# Fitting a minibinder to an SseB domain protein

A lone tryptophan sits among leucines and a valine on the strands of this binding site, flanked by helices and proline-rich loops. The target is an SseB protein N-terminal domain-containing protein from Kitasatospora, and its partner is a 64-residue minibinder. None of these binders was made or assayed; all structures and outcomes are computed.

Target sequence: MPGAELAERLVALHEGQIDSARVVLEFRRSAVLVPTRGGEPLAADLGGVQWLYAFTGEDALMRYAQAGELGPEVPYLTVYGWRLMDVAVPAMGVPAGVAVDVAGPAPFLLPPVRGVVPDAVAVDRG

Starting binder: MLKNLDEVNRNMKKLYEMGKETAAKKLREMFKDSFESEEALDAFVKAMTEAIFVMMKLMEENEQ

Here is the predicted structure of the unmutated complex.
Amino acid sequence: MPGAELAERLVALHEGQIDSARVVLEFRRSAVLVPTRGGEPLAADLGGVQWLYAFTGEDALMRYAQAGELGPEVPYLTVYGWRLMDVAVPAMGVPAGVAVDVAGPAPFLLPPVRGVVPDAVAVDRG
Amino acid sequence: MLKNLDEVNRNMKKLYEMGKETAAKKLREMFKDSFESEEALDAFVKAMTEAIFVMMKLMEENEQ
């Protein structure tokens, strides 16, 4: 089950049992669902940053699809979180982050900062 | 930075309930020492605020 352990870690974070640094590490080793459009990962420009969407499972993706009126069948890729952070984010060519489980009760933001994205593409470089 | 990210990830709903302007001011105070550039801080705060508000608005729409 992709993202099942990550989903439990997100709940633990929101209950105060683990911290964001732990979730970042868990995200990197987790398989997550990434919705696509025309074969490309969906991203939203929110506040000047491109946010890639990632989901811990099909139920989480469907919550987003319902709220965003994307229809009942959303194409997606299953990828490890580290590929999003180390490959997809730098490939955007602009500041980019990841928003996990959007429209769900236990969301998580992976902003383009040191410790989350590669230093070369972090906005807190100065 | 990651310590303040904890506060954000655990408190998105509270930030959302404050309203966008107030939440942005709080985020700016939380992260001001993490950035050497006012431009970088402003960009980060705007990005985080907009992302939080979209995520929480969509969550609200899914509640019964």
């Amino acid at each position: 089950m992709p993202g099942a352990e990550l989903a439990e870690r997100l709940v633990a974070l929101h209950e105060g049992q683990i911290d964001s640094a732990r979730v970042v590490l868990e995200f990197r080793r987790s398989a997550v669902l990434v919705p696509t459009r025309g074969g490309e990962p969906l991203a939203a420009d929110l506040g000047g940053v491109q946010w890639l969407y990632a989901f811990t499972g099909e139920d989480a993706l469907m919550r987003y699809a319902q709220a965003g009126e994307l229809g009942p069948e959303v194409p997606y890729l299953t990828v490890y979180g580290w590929r999003l952070m180390d490959v997809a984010v730098p490939a955007m060519g602009v500041p980019a982050g990841v928003a996990v489980d959007v429209a769900g009760p236990a969301p998580f933001l992976l902003p383009p900062v040191r410790g989350v994205v590669p230093d070369a593409v972090a906005v807190d470089r100065g | 930075m990651l310590k303040n990210l904890d506060e954000v990830n655990r408190n998105m709903k509270k930030l959302y309930e404050m309203g966008k302007e107030t939440a942005a001011k709080k985020l700016r105070e939380m992260f001001k020492d993490s950035f050497e550039s006012e431009e970088a801080l402003d960009a980060f705060v705007k990005a985080m605020t907009e992302a939080i508000f979209v995520m929480m608005k969509l969550m609200e729409e899914n509640e019964q």

## 1. L5F, E36D, F44K, K46L

Binder Leu5 touches target Ser20 and Pro111, Glu36 grazes Gly126, Phe44 covers Pro111, Val113 and Val123, and Lys46 meets Gly47. Do these replacements bring stronger binding than the starting design's?

No, predicted binding weakens sharply, and no reliable pose emerges. Lysine at 44 may suit that nonpolar patch poorly, though no replacement is tested alone.

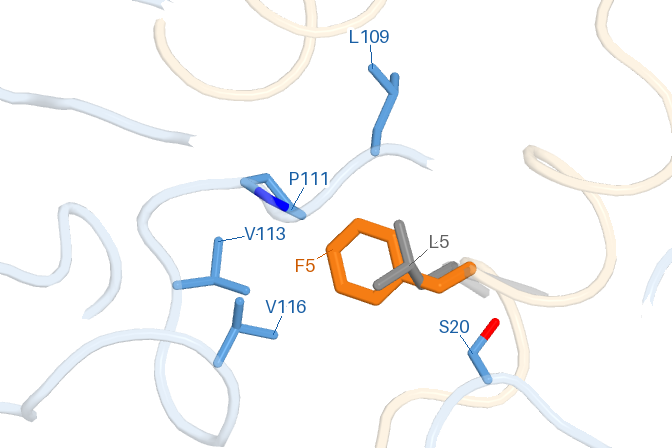
L5F near target Ser20 and Pro111, with the old side chain gray, the new one orange and target residues blue. Only one of the repeated predictions is pictured each time, with dashes for its possible hydrogen bonds; the text goes by what most predictions agree on, which may be fewer bonds.

## 2. L2M, D6P, M48L, L58Y

Binder Leu2 touches target Ala21, Asp6 hydrogen-bonds to Ser20, Met48 covers Trp51, Leu109 and Pro111, and Leu58 meets Tyr64, Ala67 and Ala103. Is this candidate worse at binding than the start?

Yes, it is predicted to be much worse. Pro6 loses the Ser20 hydrogen bonds and Leu48 only grazes Leu109, so both ends of the loss, polar and nonpolar, may contribute.

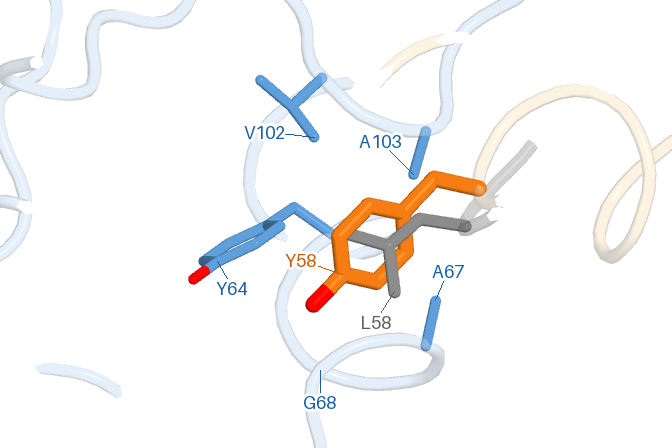
L58Y beside target Tyr64, Ala67 and Val102.

## 3. E61K, N62A

Late in helix 3, binder Glu61 grazes target Ala67, and Asn62 hydrogen-bonds to the Arg63 and Ala103 backbones. Gain, loss or no change from this pair?

A predicted gain, making this the current lead. Lys61 bonds to Ala67's backbone and forms a salt bridge with Glu69, while Ala62 rests on Arg63. The complementary charge plausibly outweighs the lost asparagine bonds.

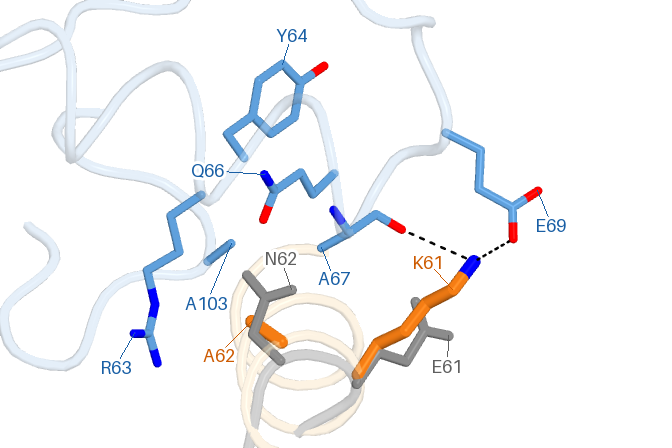
E61K and N62A near target Arg63, Ala67 and Glu69.

## 4. F35K, A51W

The binder's loop residue Phe35 lies against target Val123 and Asp124, and its Ala51 against target Trp51 and Leu109. What happens to affinity when both are replaced?

Computed affinity falls steeply. The new tryptophan also reaches target Leu46, Ala99 and Val102, but Lys35 keeps no lasting contact. Lost loop packing or central crowding could be responsible.

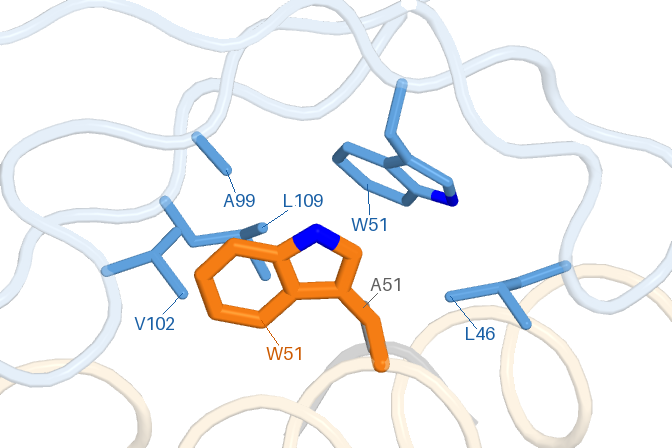
A51W among target Leu46, Trp51 and Leu109.

## 5. N9L, R10F, L58P, A62D

Binder Asn9 hydrogen-bonds to the target backbone at Leu109, and Arg10 at Leu13 and Ile18. Leu58 meets target Tyr64, and Ala62 meets Arg63. Should these replacements leave binding intact, or change it?

Expect a large change for the worse. Leu9 and Phe10 cannot make those side-chain bonds, Asp62 disengages, and Pro58 loses Tyr64 and may distort helix 3.

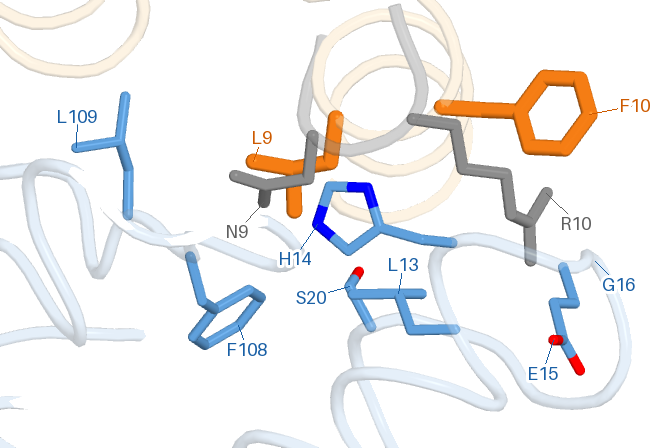
N9L and R10F near target Leu13, His14 and Phe108.

## 6. L2I, A47R, M48A, A62R

Binder Leu2 touches target Ala21, Ala47 meets Val49, Met48 covers Leu109 and Pro111, and Ala62 meets Arg63. Does this candidate bind more strongly than the current lead?

No, modelled binding is far weaker, and the binder cannot be placed with confidence. Trimming Met48 while adding a bulky charge beside it may spoil the central packing.

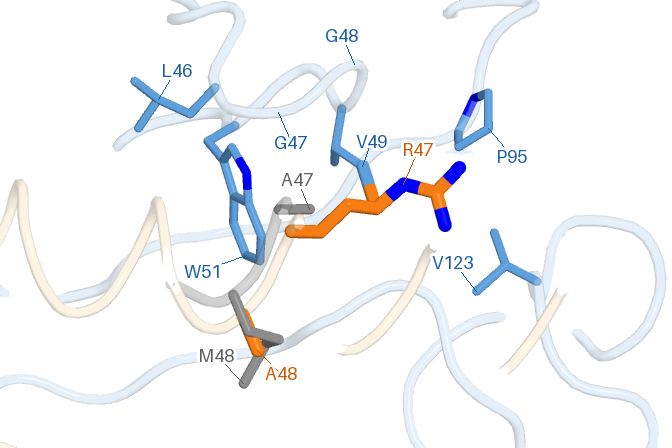
A47R and M48A near target Gly47, Val49 and Trp51.

## 7. R10I, F44V

Binder Arg10 bonds to the backbones of target Leu13 and Ile18, while Phe44 covers Pro111 and Val113. Is this candidate a poorer binder than the current lead?

Yes, far poorer by prediction. Ile10 loses those bonds and moves to Ser20, Val44 leaves Pro111, and helix 1 rearranges its contacts. Arginine may help hold that helix in register.

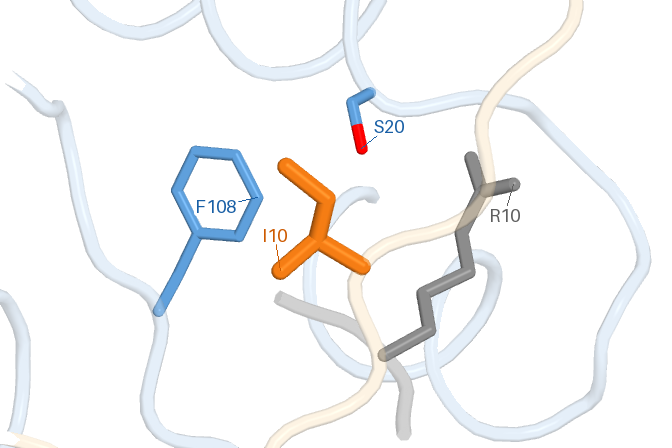
R10I near target Ser20 and Phe108, with the earlier binder overlaid on the candidate's pose.

## 8. K46D, A47E, M48I, M59V

Along helix 3, binder Lys46 touches target Gly47, Ala47 meets Val49, Met48 covers Leu109 and Pro111, and Met59 meets Ala103 and Gly104. Gain, loss or no change?

A large predicted loss. Glu47 reaches target Pro112, but Asp46 and Ile48 hardly reach their partners and Val59 keeps only Ala103. Shorter, branched side chains probably cannot match methionine's reach.

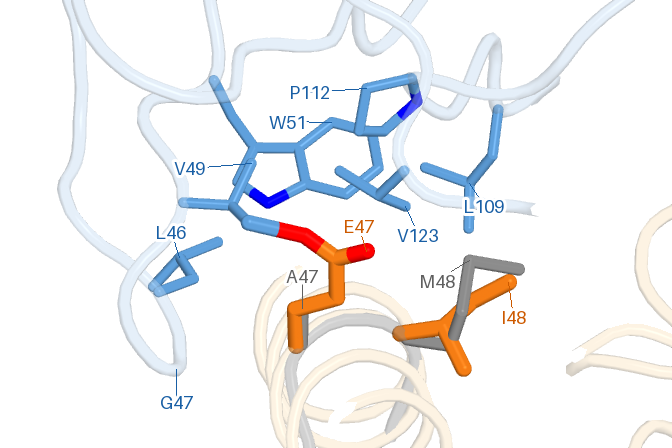
A47E and M48I near target Val49, Leu109 and Pro112.

## 9. F35Q, V54I, M59I, E63D

Binder Phe35 covers target Val123 and Asp124, Val54 touches Leu46, Met59 meets Ala103 and Gly104, and Glu63 grazes Arg63. How does affinity respond to replacing them?

Predicted affinity drops sharply. Both isoleucines keep the earlier contacts, but Asp63 disengages and Gln35 loses Val123. As in candidate 4, losing the Phe35 ring is a plausible cause.

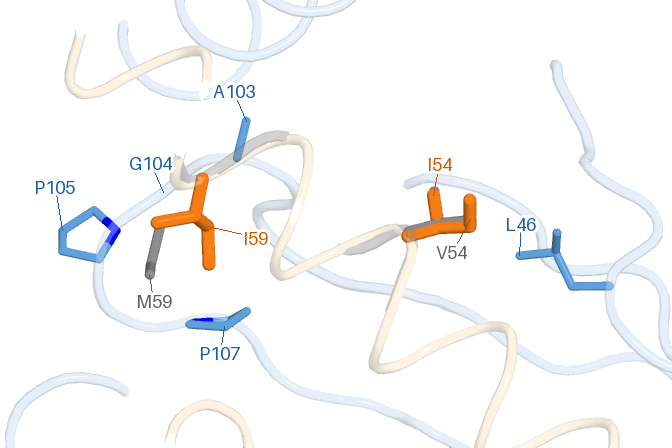
V54I and M59I near target Leu46, Ala103 and Pro107.

## 10. D6S, M12L

In helix 1, binder Asp6 bonds to target Ser20 beside the like-charged Asp19, and Met12 spans Pro107, Phe108 and Leu109. Should binding stay intact, or change?

It is expected to stay about the same, and neither replacement is kept. Ser6 retains the Ser20 bonds, while Leu12 holds only Pro107. Relieved repulsion may offset lost packing.

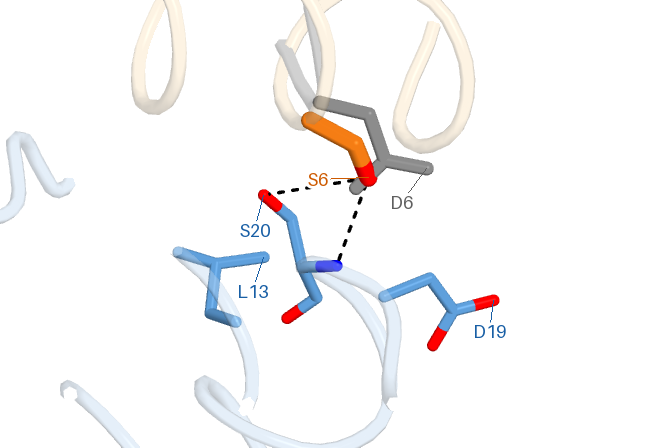
D6S beside target Asp19 and Ser20.

## 11. L2F, L5M, F44H, I52Y

Binder Leu2 touches target Ala21, Leu5 meets Pro111, Phe44 covers Pro111 and Val113, and Ile52 grazes Leu109. Do these replacements strengthen binding over the current lead?

No, predicted binding weakens greatly. Without a dependable pose, contacts cannot explain why, although a more polar ring at 44 is one suspect.

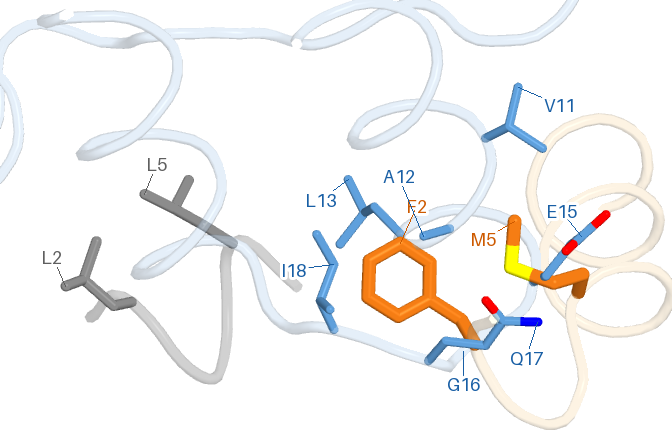
L2F and L5M overlaid on the earlier design's pose, near target Leu13, Gly16 and Ile18.

## 12. A51M, M59D

Binder Ala51 touches target Trp51 and Leu109, and Met59 meets Ala103 and Gly104. Is this candidate worse at binding than the current lead?

No, it is computed to be roughly equivalent, and the lead stands. Met51 reaches target Leu46, Trp51 and Ala99, while Asp59 forms a salt bridge with Arg63. Position 51 apparently has room for a flexible side chain.

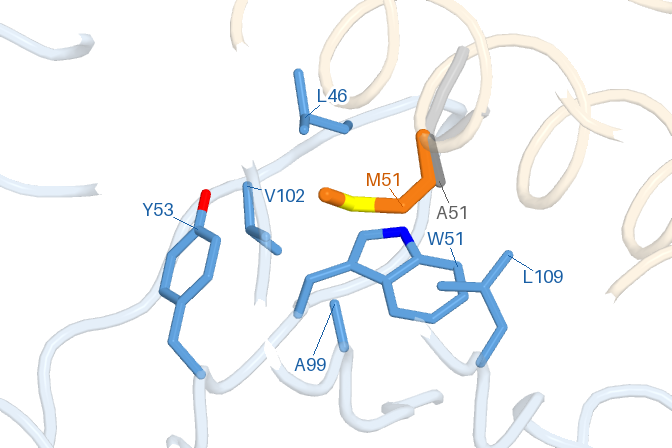
A51M among target Leu46, Trp51 and Ala99.

## 13. E38D, M59Q

Binder Glu38 has no persistent target contact, while Met59 rests on target Ala103 and Gly104. Is the result a gain, a loss or no change?

A modelled gain, and both replacements carry forward. Asp38 stays out of contact, whereas Gln59 keeps Ala103 and hydrogen-bonds to Gly104's backbone. An amide suited to that loop is the likelier explanation.

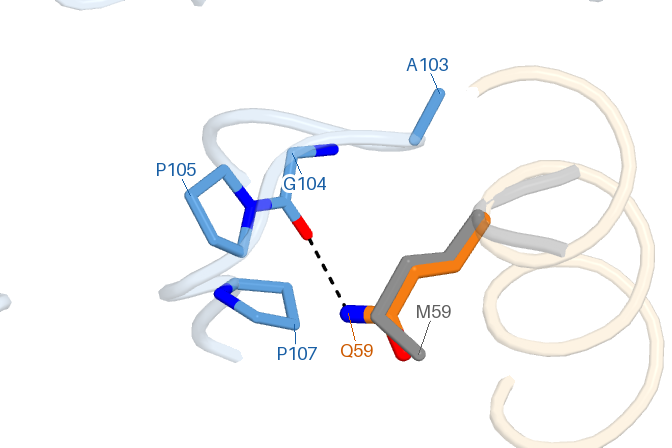
M59Q beside target Ala103 and Gly104.

## 14. L5S, L58V

Binder Leu5 touches target Pro111, and Leu58 nestles among Tyr64, Ala67, Val102 and Ala103. What happens to affinity with these replacements?

Predicted affinity falls a long way. Ser5 only skims Ser20 and Pro111, and Val58 loses Tyr64 and Ala67. One or both positions probably need leucine's nonpolar reach.

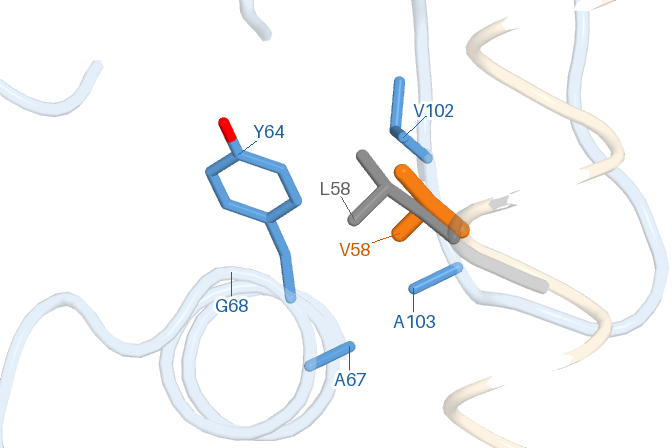
L58V among target Tyr64, Ala67 and Val102.

## 15. A47G, V54N

Binder Ala47 touches target Val49, and Val54 rests on target Leu46. Should this pair preserve binding, or change it?

It should roughly preserve predicted binding, and the current lead stays. The new glycine makes a backbone-to-backbone hydrogen bond with target Gly47, perhaps offsetting lost packing, and Asn54 still meets Leu46.

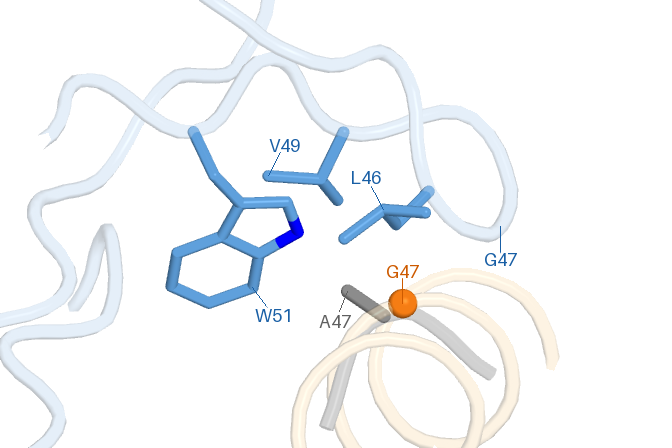
A47G beside target Gly47 and Val49.

## 16. D6S, S34E, A40I, M55A

Binder Asp6 bonds to target Ser20 near Asp19, Ser34 has no stable contact, Ala40 grazes Val123, and Met55 covers Ala99, Val102, Pro107 and Leu109. Do these replacements give stronger binding than the current lead's?

Yes, stronger binding is predicted, and all four are kept. Ser6 holds Ser20 without repelling Asp19, and Glu34 bonds backbone to backbone with target Arg125, despite the like-charged Asp124 nearby. Ile40 and Ala55 make only glancing contact. Charge relief and the new bond may both help, but neither is isolated.

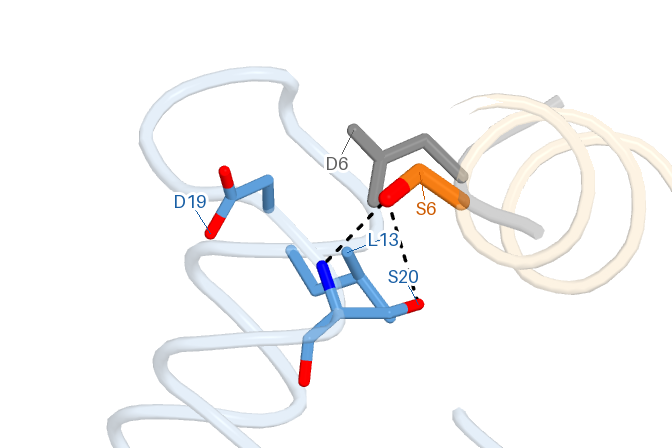
D6S near target Leu13, Asp19 and Ser20.

## 17. A47E, A55V

Binder Ala47 touches target Gly47 and Val49, and Ala55 skims Val102 and Ala103. Does this candidate bind worse than the current lead?

Yes, modelled binding is worse. Glu47 keeps the same partners and Val55 meets Val102 and Pro107, but binder Lys46 loses target Gly47 and Met48 loses Leu109. A charge beside Val49, or added bulk, may unsettle helix 3.

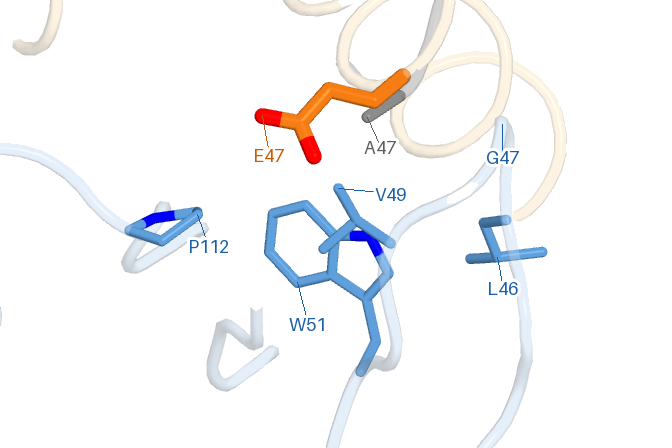
A47E near target Gly47, Val49 and Pro112.

## What this target wants

Candidate 16 is the best overall, with far better predicted binding than the start. It carries D6S, S34E, E38D, A40I, M55A, M59Q, E61K and N62A.

Final binder: MLKNLSEVNRNMKKLYEMGKETAAKKLREMFKDEFESDEILDAFVKAMTEAIFVAMKLQEKAEQ

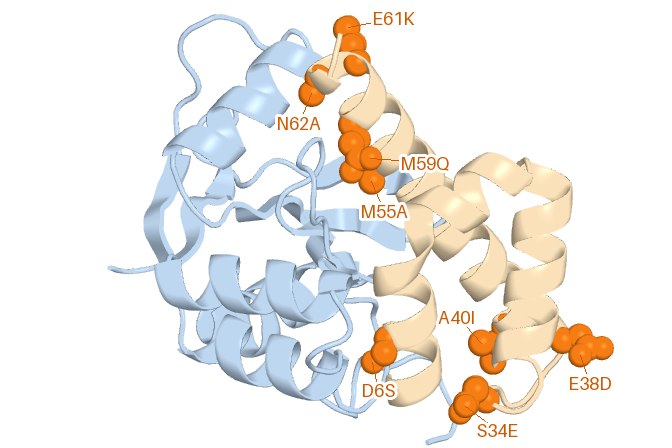
The final complex, with the target pale blue, the binder pale orange and side chains changed from the start as orange spheres.

The predictions favor nonpolar packing from binder Leu5 and Phe44 on target Pro111, Phe35 on Val123, Met48 across Trp51 and Leu109, and Leu58 beside Tyr64. Around these they favor polar partners: binder Ser6 for target Ser20, Asn9, Arg10 and Gln59 for the target backbone, and a positive Lys61 for Glu69. Binder positions 51 and 54 tolerate some variety, while 47 and 55 do well small.

The predictions disfavor replacing either phenylalanine, shortening Met48 or those leucines, making 9 and 10 nonpolar, charging 47, or putting proline at 6 or 58. Because replacements always come in groups, each single-position preference remains an inference.